The binder covered a surface of helices and loops on its target, a lysozyme inhibitor LprI family protein from Erwiniaceae. One side of this surface presented two tyrosines and a leucine bordered by aspartates, and the other a largely polar loop leading into a helix. The binder, an 83-residue minibinder, lay across both, mainly through its third and fourth helices.

Target sequence: MRVIFYSIVLFFSSNALCYEMNDYDSIEKLKSLSPNSCQDIHNDDGYLGYLSCTEKVYNDSDRLLQSKLKKFSDKIDKLEDIDISTSFKKYQDQWLKYRISKCNFIASSANKGSDAHNHLYQLCSLIENYNRIAFFDQPLPVS

Starting binder sequence: MSRMEEMRALGRDLAREALRTGDFEPPPSLVAKARSLRDHKLFHDGVEQIAKEAAAAGKLTPEDERAFKRFANEFYRRFLAST

Predicted starting complex, target first:
């Protein structure tokens, strides 16, 4: 008996645009993501400027996320379906736990209490926030 | 040694040498090495580790602390310019 093994490689589509942490390794890249957060900070400000700009973009991304979440939640609530609203609230809670868990893991590659640790947490978190904002900008997935 | 530990170790080694010699200029070969590893962030973690250890031992002057900050800023600038 002859067994022929075929490896089926699932080719995932990369057509969906998403933000990736490694693409934001400079002040100018952060500004391309959030133009208004650190306008007075430039590459010549060096590493300390990069840390400061990251924190500003992180804080702004969190504010923008909360605004988008409210608008999306209001659209969900207008459907007047308690099962859909309850499911979304659970989904959002699990997403926040995911972000915290992921970004703590990413930051753990640096020494606890270091600037690099705080930076990695903030950078990871702002990237996740922008990906979540993009999700909220899509049409409602339920109808 | 993982790429992440290699970058942190480079940061520690350079910070120790800078404290020993008083020379806080990033060597071009180190900048090239960091670019080949495509990650400058853990390098800065290694530098910070040594600076904090020296401070805890009472061996980090305010001038040394300012020099480490200038060094970190200059390394970042050279890392980006080396394209």
């Amino acid at each position: 008996m002859r067994v022929i093994f075929y490896s089926i490689v699932l080719f995932f589509s990369s057509n969906a645009l998403c933000y990736e942490m490694n693409d934001y390794d400079s002040i100018e890249k952060l500004k391309s993501l959030s133009p208004n957060s650190c306008q007075d900070i430039h590459n010549d400000d060096g590493y300390l400027g990069y840390l400061s700009c990251t924190e500003k973009v992180y804080n702004d991304s969190d504010r923008l996320l909360q605004s988008k979440l409210k608008k999306f939640s209001d659209k969900i609530d207008k459907l007047e379906d308690i099962d859909i609203s309850t499911s979304f609230k659970k989904y959002q809670d699990q997403w926040l736990k995911y972000r915290i868990s992921k970004c703590n893991f990413i930051a753990s590659s640096a020494n606890k209490g270091s600037d690099a640790h705080n930076h990695l947490y903030q950078l990871c978190s702002l990237i996740e926030n922008y990906n979540r904002i993009a999700f909220f900008d899509q049409p409602l997935p339920v109808s | 040694m993982s790429r992440m530990e290699e970058m942190r170790a480079l940061g520690r080694d350079l910070a120790r040498e800078a404290l020993r010699t008083g020379d806080f200029e990033p060597p071009p070969s180190l900048v090239a090495k960091a670019r080949s590893l495509r990650d400058h962030k853990l390098f800065h973690d290694g530098v910070e580790q040594i600076a904090k250890e020296a401070a805890a031992a009472g061996k980090l002057t305010p001038e040394d602390e300012r020099a480490f900050k200038r060094f970190a800023n200059e390394f970042y600038r050279r890392f980006l310019a080396s394209t």

All structures and changes in binding described here were computed, and none was measured. Each mutant was built on and compared with the best design so far, called the reference, which was initially the starting binder. Swaps always refer to binder positions.

## Mutant 1: H44M

Binder His44, in helix 3, rested against target Tyr47. Its swap to methionine was predicted to be strongly deleterious. The complex could not be modelled reliably, so there were no new contacts to explain the result.

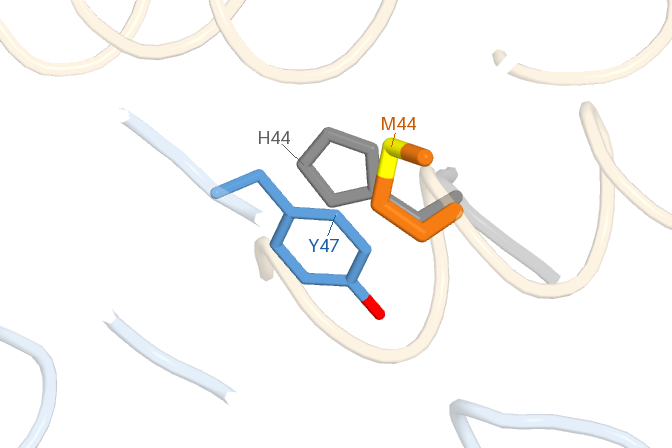
H44M overlaid on the reference pose near target Tyr47, with the old side chain gray, the new one orange and the target blue. Each close-up shows one of several predicted models, with close polar atoms joined by dashes; the description keeps to bonds found in a majority of the models.

## Mutant 2: D45T

Binder Asp45, in helix 3, touched target Ala110, Asn111 and Ala116, and hydrogen-bonded to Ser114 and to both the backbone and side chain of Asn111. The prediction for threonine was severely deleterious, with no dependable binding pose. A neutral, branched side chain probably could not reproduce the carboxylate's hold on this loop.

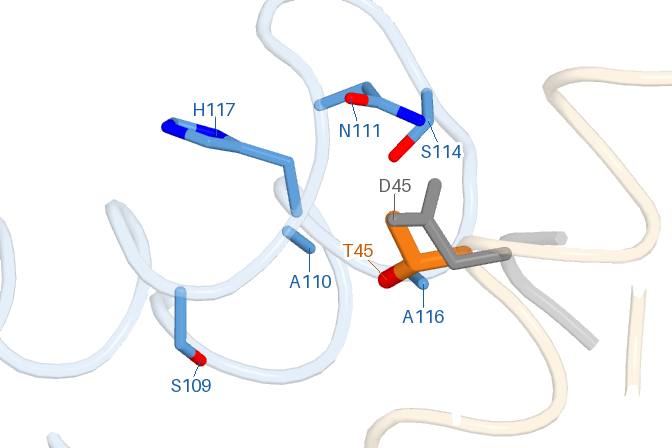
D45T superimposed on the reference pose beside target Ala110, Asn111, Ser114 and Ala116.

## Mutant 3: M4L+H44M+Y76W

In the binder, Met4 of helix 1 grazed target Ser109 and His44 met target Tyr47. Tyr76 of helix 4 lay among target Ser26, Ile27, Gly46, Tyr47 and Tyr50, hydrogen-bonding to Asn43 and the Ile27 backbone. Together, the three swaps were predicted to be highly deleterious, and no trustworthy complex emerged. Tryptophan may have fitted the tyrosine's site poorly, but H44M alone had already incurred a large penalty.

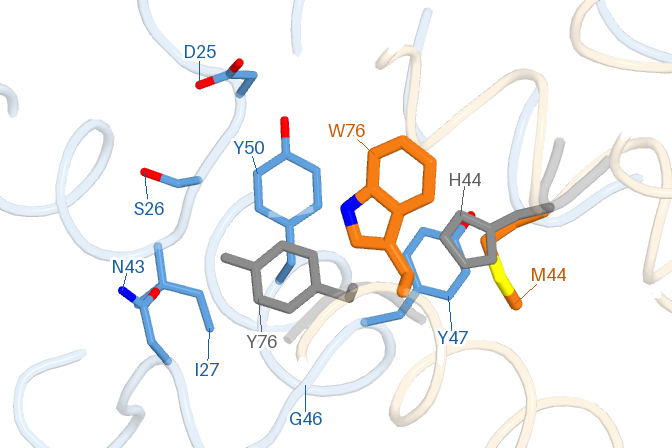
Y76W and H44M placed on the reference pose among target Ile27, Asn43, Tyr47 and Tyr50.

## Mutant 4: Q49S

From helix 3, binder Gln49 hydrogen-bonded to target Asn111. Serine had a large deleterious effect on predicted binding and left the binder's placement uncertain. Although also polar, it was probably too short to reach the same partner.

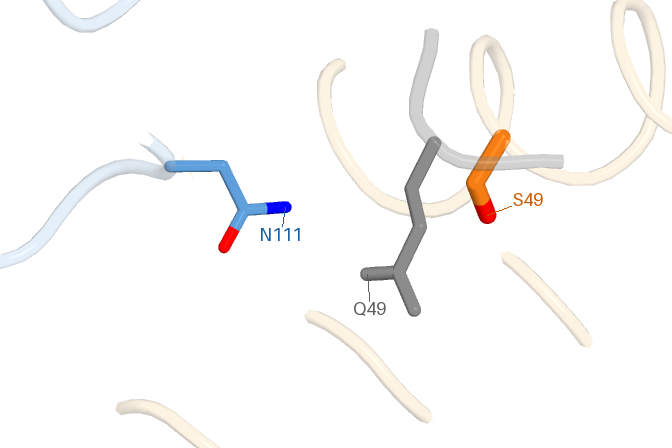
Q49S beside target Asn111.

## Mutant 5: E48D

Binder Glu48, in helix 3, lay against target Ser114 and Asp115, bonding to the Asp115 backbone despite their like charges. Shortening it to aspartate was predicted to be strongly deleterious. No reliable pose was obtained, but losing one methylene may have sacrificed the hydrogen bond without relieving the repulsion.

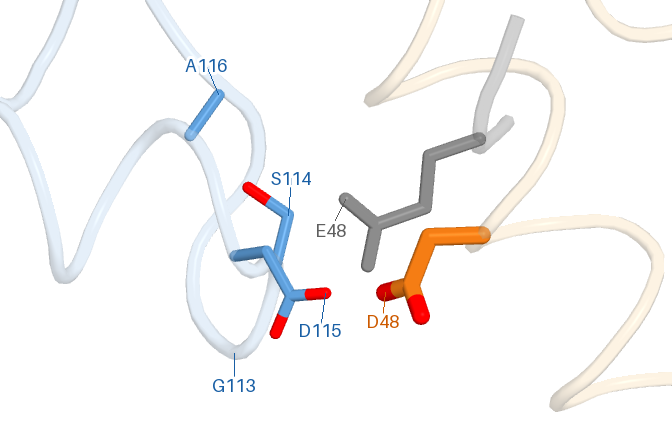
E48D near target Ser114 and Asp115.

## Mutant 6: H44S

This swap put a small hydroxyl side chain where binder His44 had leaned on target Tyr47. The computed effect was severely deleterious, and the binding geometry was unresolved. Serine presumably offered too little surface to the tyrosine ring.

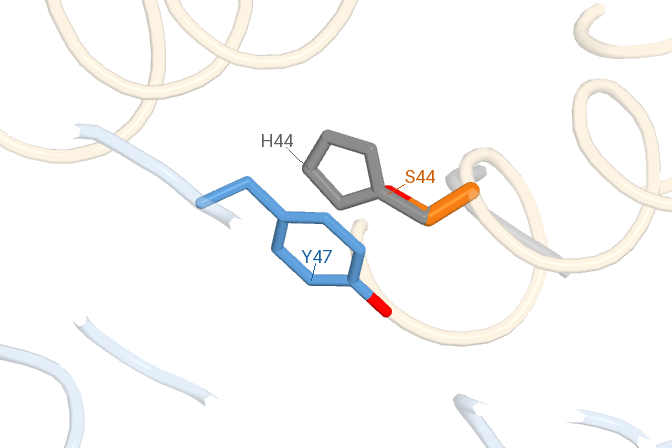
H44S next to target Tyr47.

## Mutant 7: H44F

Phenylalanine replaced the ring of binder His44 at target Tyr47 with a larger, nonpolar one. It too was predicted to be highly deleterious and gave no credible complex. With flexible, small and aromatic replacements all disfavored, this reference may have depended on histidine's particular shape and polarity.

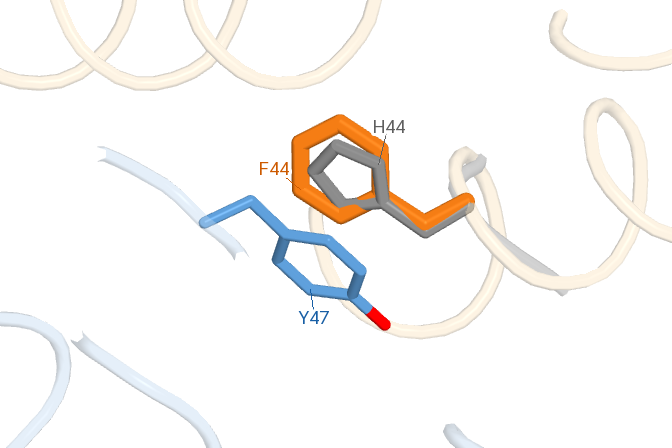
H44F next to target Tyr47.

## Mutant 8: D45L+R77Y+L80T

Binder Asp45 held the target's Asn111 loop. In helix 4, Arg77 touched target Asp44 and bonded to its backbone, while Leu80 rested on target Ser26. The combination was strongly deleterious in the prediction, and the binder could not be placed with confidence. Loss of the Asp45 hydrogen bonds was a plausible cause, given mutant 2, although the three swaps were not separated.

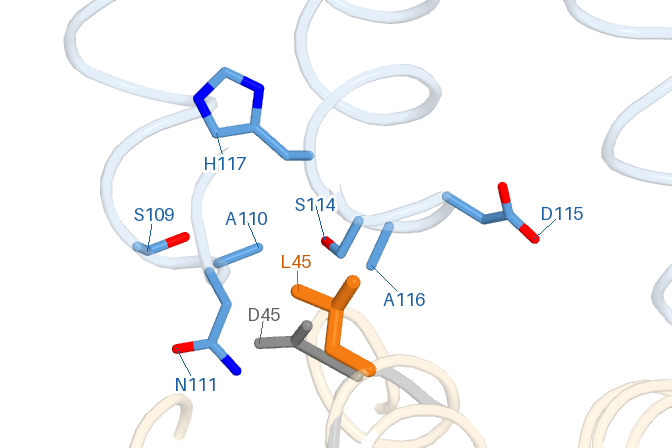
D45L overlaid on the reference pose near target Ala110, Asn111 and Ser114.

## Mutant 9: K41V+L80Q

Binder Lys41, in helix 3, lay against target His119 and Leu120, and binder Leu80 against target Ser26. This pair of swaps was predicted to be strongly beneficial, and the mutant became the reference.

Val41 kept both of lysine's partners and added target Ala116. Gln80 still touched target Ser26 and gained a hydrogen bond to the Asp25 backbone, while binder His40 came against target Tyr47. Valine probably suited the largely nonpolar patch, and glutamine the polar rim, but their separate contributions were unknown.

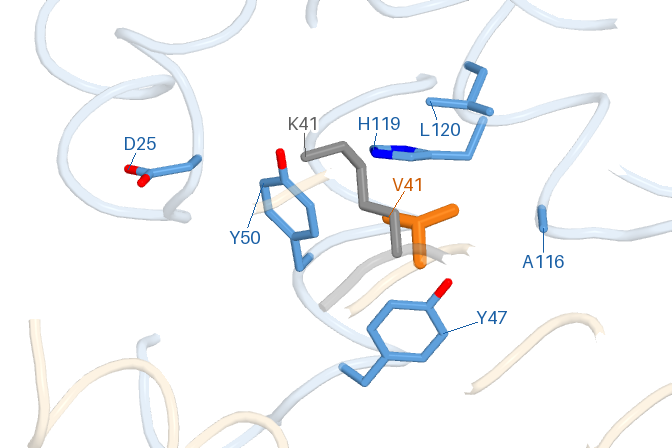
K41V with target Ala116, His119 and Leu120.

## Mutant 10: A72F

Binder Ala72, in helix 4, sat against target Tyr47. Enlarging it to phenylalanine was computed to be severely deleterious. The new ring only brushed Tyr47, and binder Tyr76 lost its packing against target Ile27. This suggested that the site had room for a methyl group, and that extra bulk disturbed the seating of the helix.

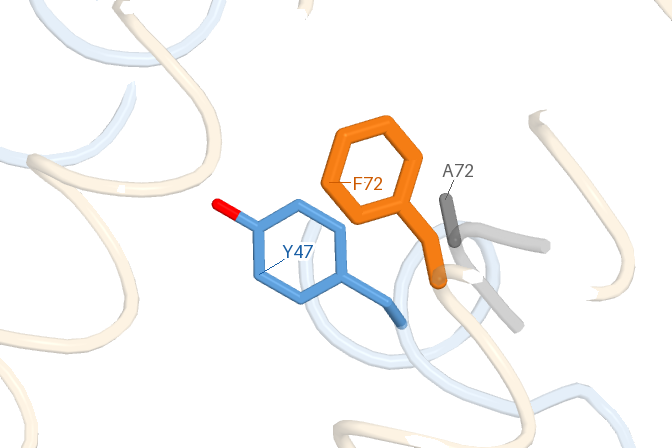
A72F beside target Tyr47.

## Mutant 11: H40V

In the reference, binder His40 of helix 3 contacted target Tyr47. Valine was predicted to be highly beneficial and was carried forward with K41V+L80Q. It touched the same tyrosine, while binder Gln80 lost its contact with target Ser26. A compact nonpolar side chain may have fitted the ring better, but the contacts did not explain so large a gain.

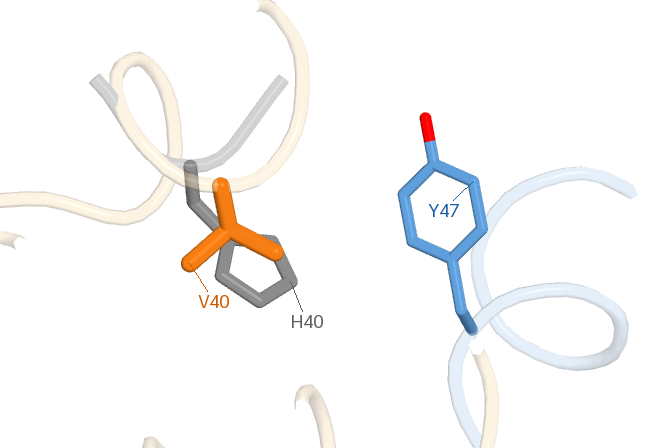
H40V beside target Tyr47.

## Mutant 12: R8H+R77G

Binder Arg8, in helix 1, now hydrogen-bonded to target Asn111, and binder Arg77 still touched target Asp44 and bonded to its backbone. A strongly deleterious effect was predicted for the double swap.

His8 preserved the bond to Asn111, but Gly77 made no lasting contact. Binder Tyr76 exchanged its hold on target Ile27 for a bond to the Asp25 backbone, and binder Arg38 gained one to target Ser109. Glycine, which also tends to destabilize helices, was the likelier cause, though it was not tested alone.

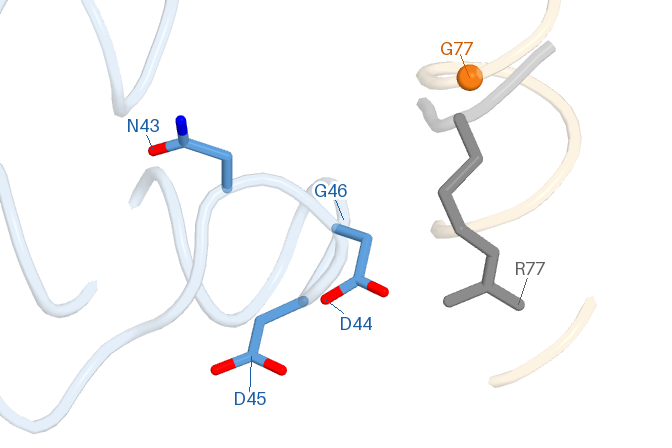
R77G near target Asn43, Asp44, Asp45 and Gly46.

## Mutant 13: K52R

Binder Lys52, in helix 3, made only glancing contact with target Gly113 and Ser114. Arginine was predicted to be neutral and was not retained. It formed a hydrogen bond to the Gly113 backbone, which perhaps added little at an edge where water could serve equally well.

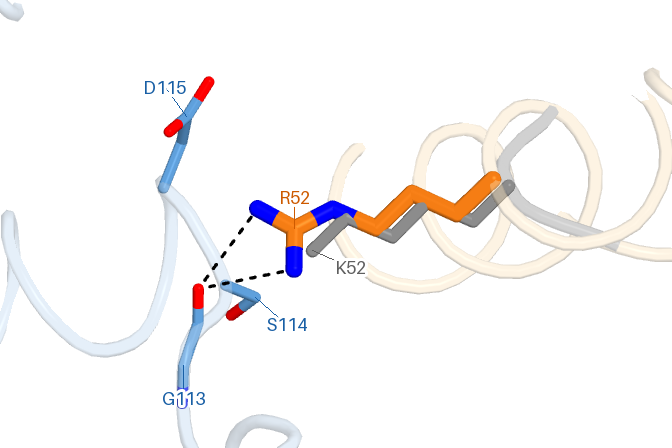
K52R near target Gly113 and Ser114.

## Mutant 14: D45T+E48N

Binder Asp45 bonded to target Asn111 and Ser114, and binder Glu48 to the backbone of target Asp115. Replacing both acids was predicted to be severely deleterious, and no convincing pose remained. Any relief of repulsion near Asp115 was apparently outweighed by a poorer fit to the loop, consistent with mutants 2 and 5.

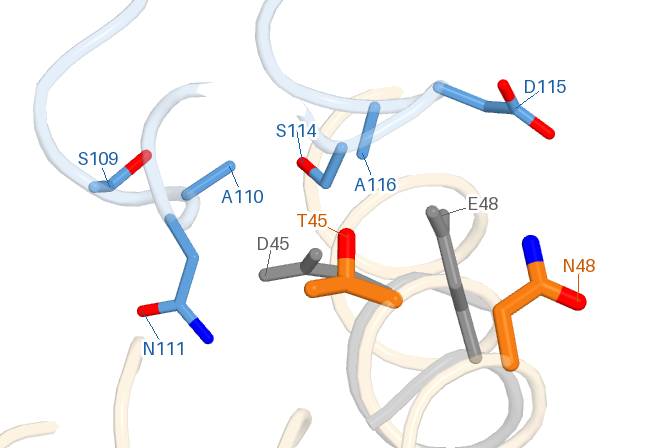
D45T and E48N with target Asn111, Ser114 and Asp115.

## Mutant 15: M4A+H44M+T83R

Binder Met4 rested on target Ser109 and binder His44 on target Tyr47, whereas the binder's terminal Thr83 had no persistent partner. The three swaps were predicted to be beneficial together, and all passed into the reference.

Ala4 only skimmed Ser109, Met44 maintained the Tyr47 contact, and Arg83 formed a salt bridge with target Asp25. The new charge pair was a plausible source of the gain, but no mutant isolated it. H44M had been strongly disfavored in the starting binder, so its effect appeared to depend on context, perhaps on the nearby Val40 and Val41.

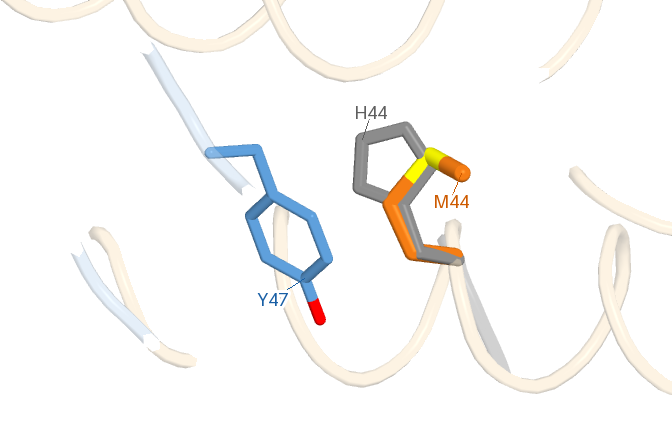
H44M alongside target Tyr47.

## Mutant 16: E48D+Y76R

Binder Glu48 touched target Ser114 and Asp115 and bonded to the latter's backbone. Binder Tyr76 contacted target Ile27, Gly46, Tyr47 and Tyr50. The predicted outcome of swapping both was deleterious.

Asp48 lost the packing and hydrogen bond but stayed near the like charge of Asp115. Arg76 gave up Ile27, gaining a salt bridge with target Asp45 and a bond to the target's Asp25 backbone. Nearby, binder Arg77 traded its backbone bond for a salt bridge with target Asp44, and binder Gln80 lost its bond to target Asp25. The added charge pairs seemingly did not compensate for the lost contacts.

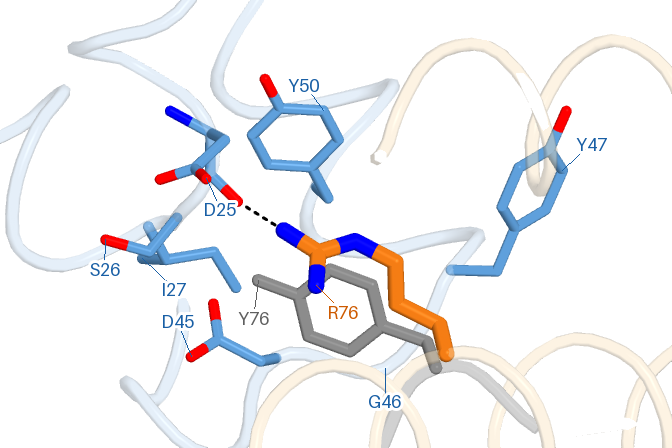
Y76R among target Asp25, Ile27, Asp45, Tyr47 and Tyr50.

## Mutant 17: L42R+D45A+R83K

Binder Leu42, in helix 3, lay on target Ser109 and Ala110. Binder Asp45 bonded to target Asn111 and Ser114, and binder Arg83 paired with target Asp25. This combination was predicted to be deleterious.

Arg42 hydrogen-bonded to Ser109 but left Ala110, Lys83 preserved the salt bridge, and Ala45 touched only Ala110. The missing carboxylate was again the simplest explanation, although the other swaps may have contributed.

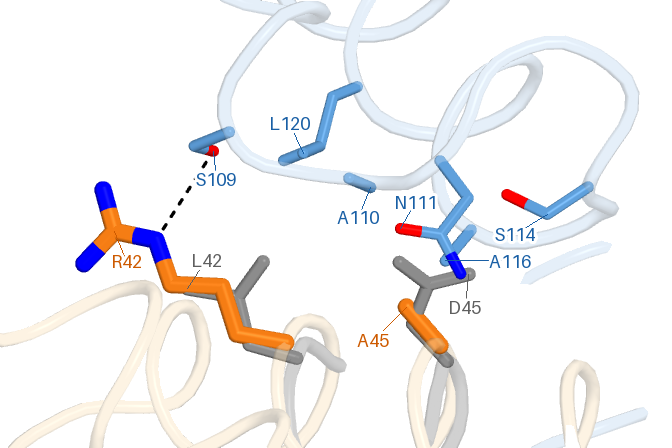
D45A and L42R near target Ser109, Ala110, Asn111 and Ser114.

## The final design and the target's preferences

Mutant 15 ranked highest overall, carrying M4A+H40V+K41V+H44M+L80Q+T83R. Its predicted binding was far better than that of the starting binder, and its interface was modelled with confidence.

Final binder sequence: MSRAEEMRALGRDLAREALRTGDFEPPPSLVAKARSLRDVVLFMDGVEQIAKEAAAAGKLTPEDERAFKRFANEFYRRFQASR

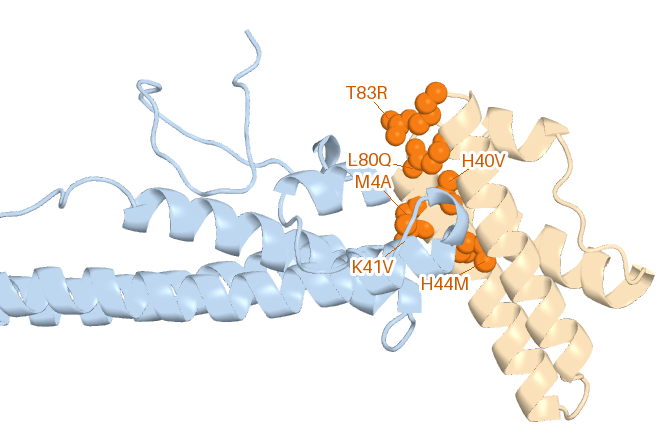
The whole final complex, with the target pale blue, the binder pale orange and side chains that differ from the start as orange spheres.

At the target's Asn111 loop, the predictions favored polar side chains of suitable reach on binder helix 3: aspartate at 45, glutamate at 48 and glutamine at 49. Beside them, compact nonpolar residues were preferred, with binder Val40 and Ala72 against target Tyr47. The best design also set Val41 against target Ala116, His119 and Leu120. Binder position 44 initially favored histidine and accepted methionine only alongside other swaps.

On helix 4, the favored arrangement kept Tyr76 between target Ile27 and the two tyrosines, and Arg77 at target Asp44. Binder Gln80 and Arg83 supplied a hydrogen bond and a positive charge to target Asp25, although neither was assessed alone. Binder Lys69 and Asn73 contacted target Leu48 in both the starting and final models but were never varied.

The predictions argued against shortening the loop-binding side chains, removing the acid at binder position 45 or adding bulk at 72. Combinations that replaced binder Tyr76 or Arg77 were also disfavored, and an extra hydrogen bond or salt bridge did not by itself ensure better predicted binding.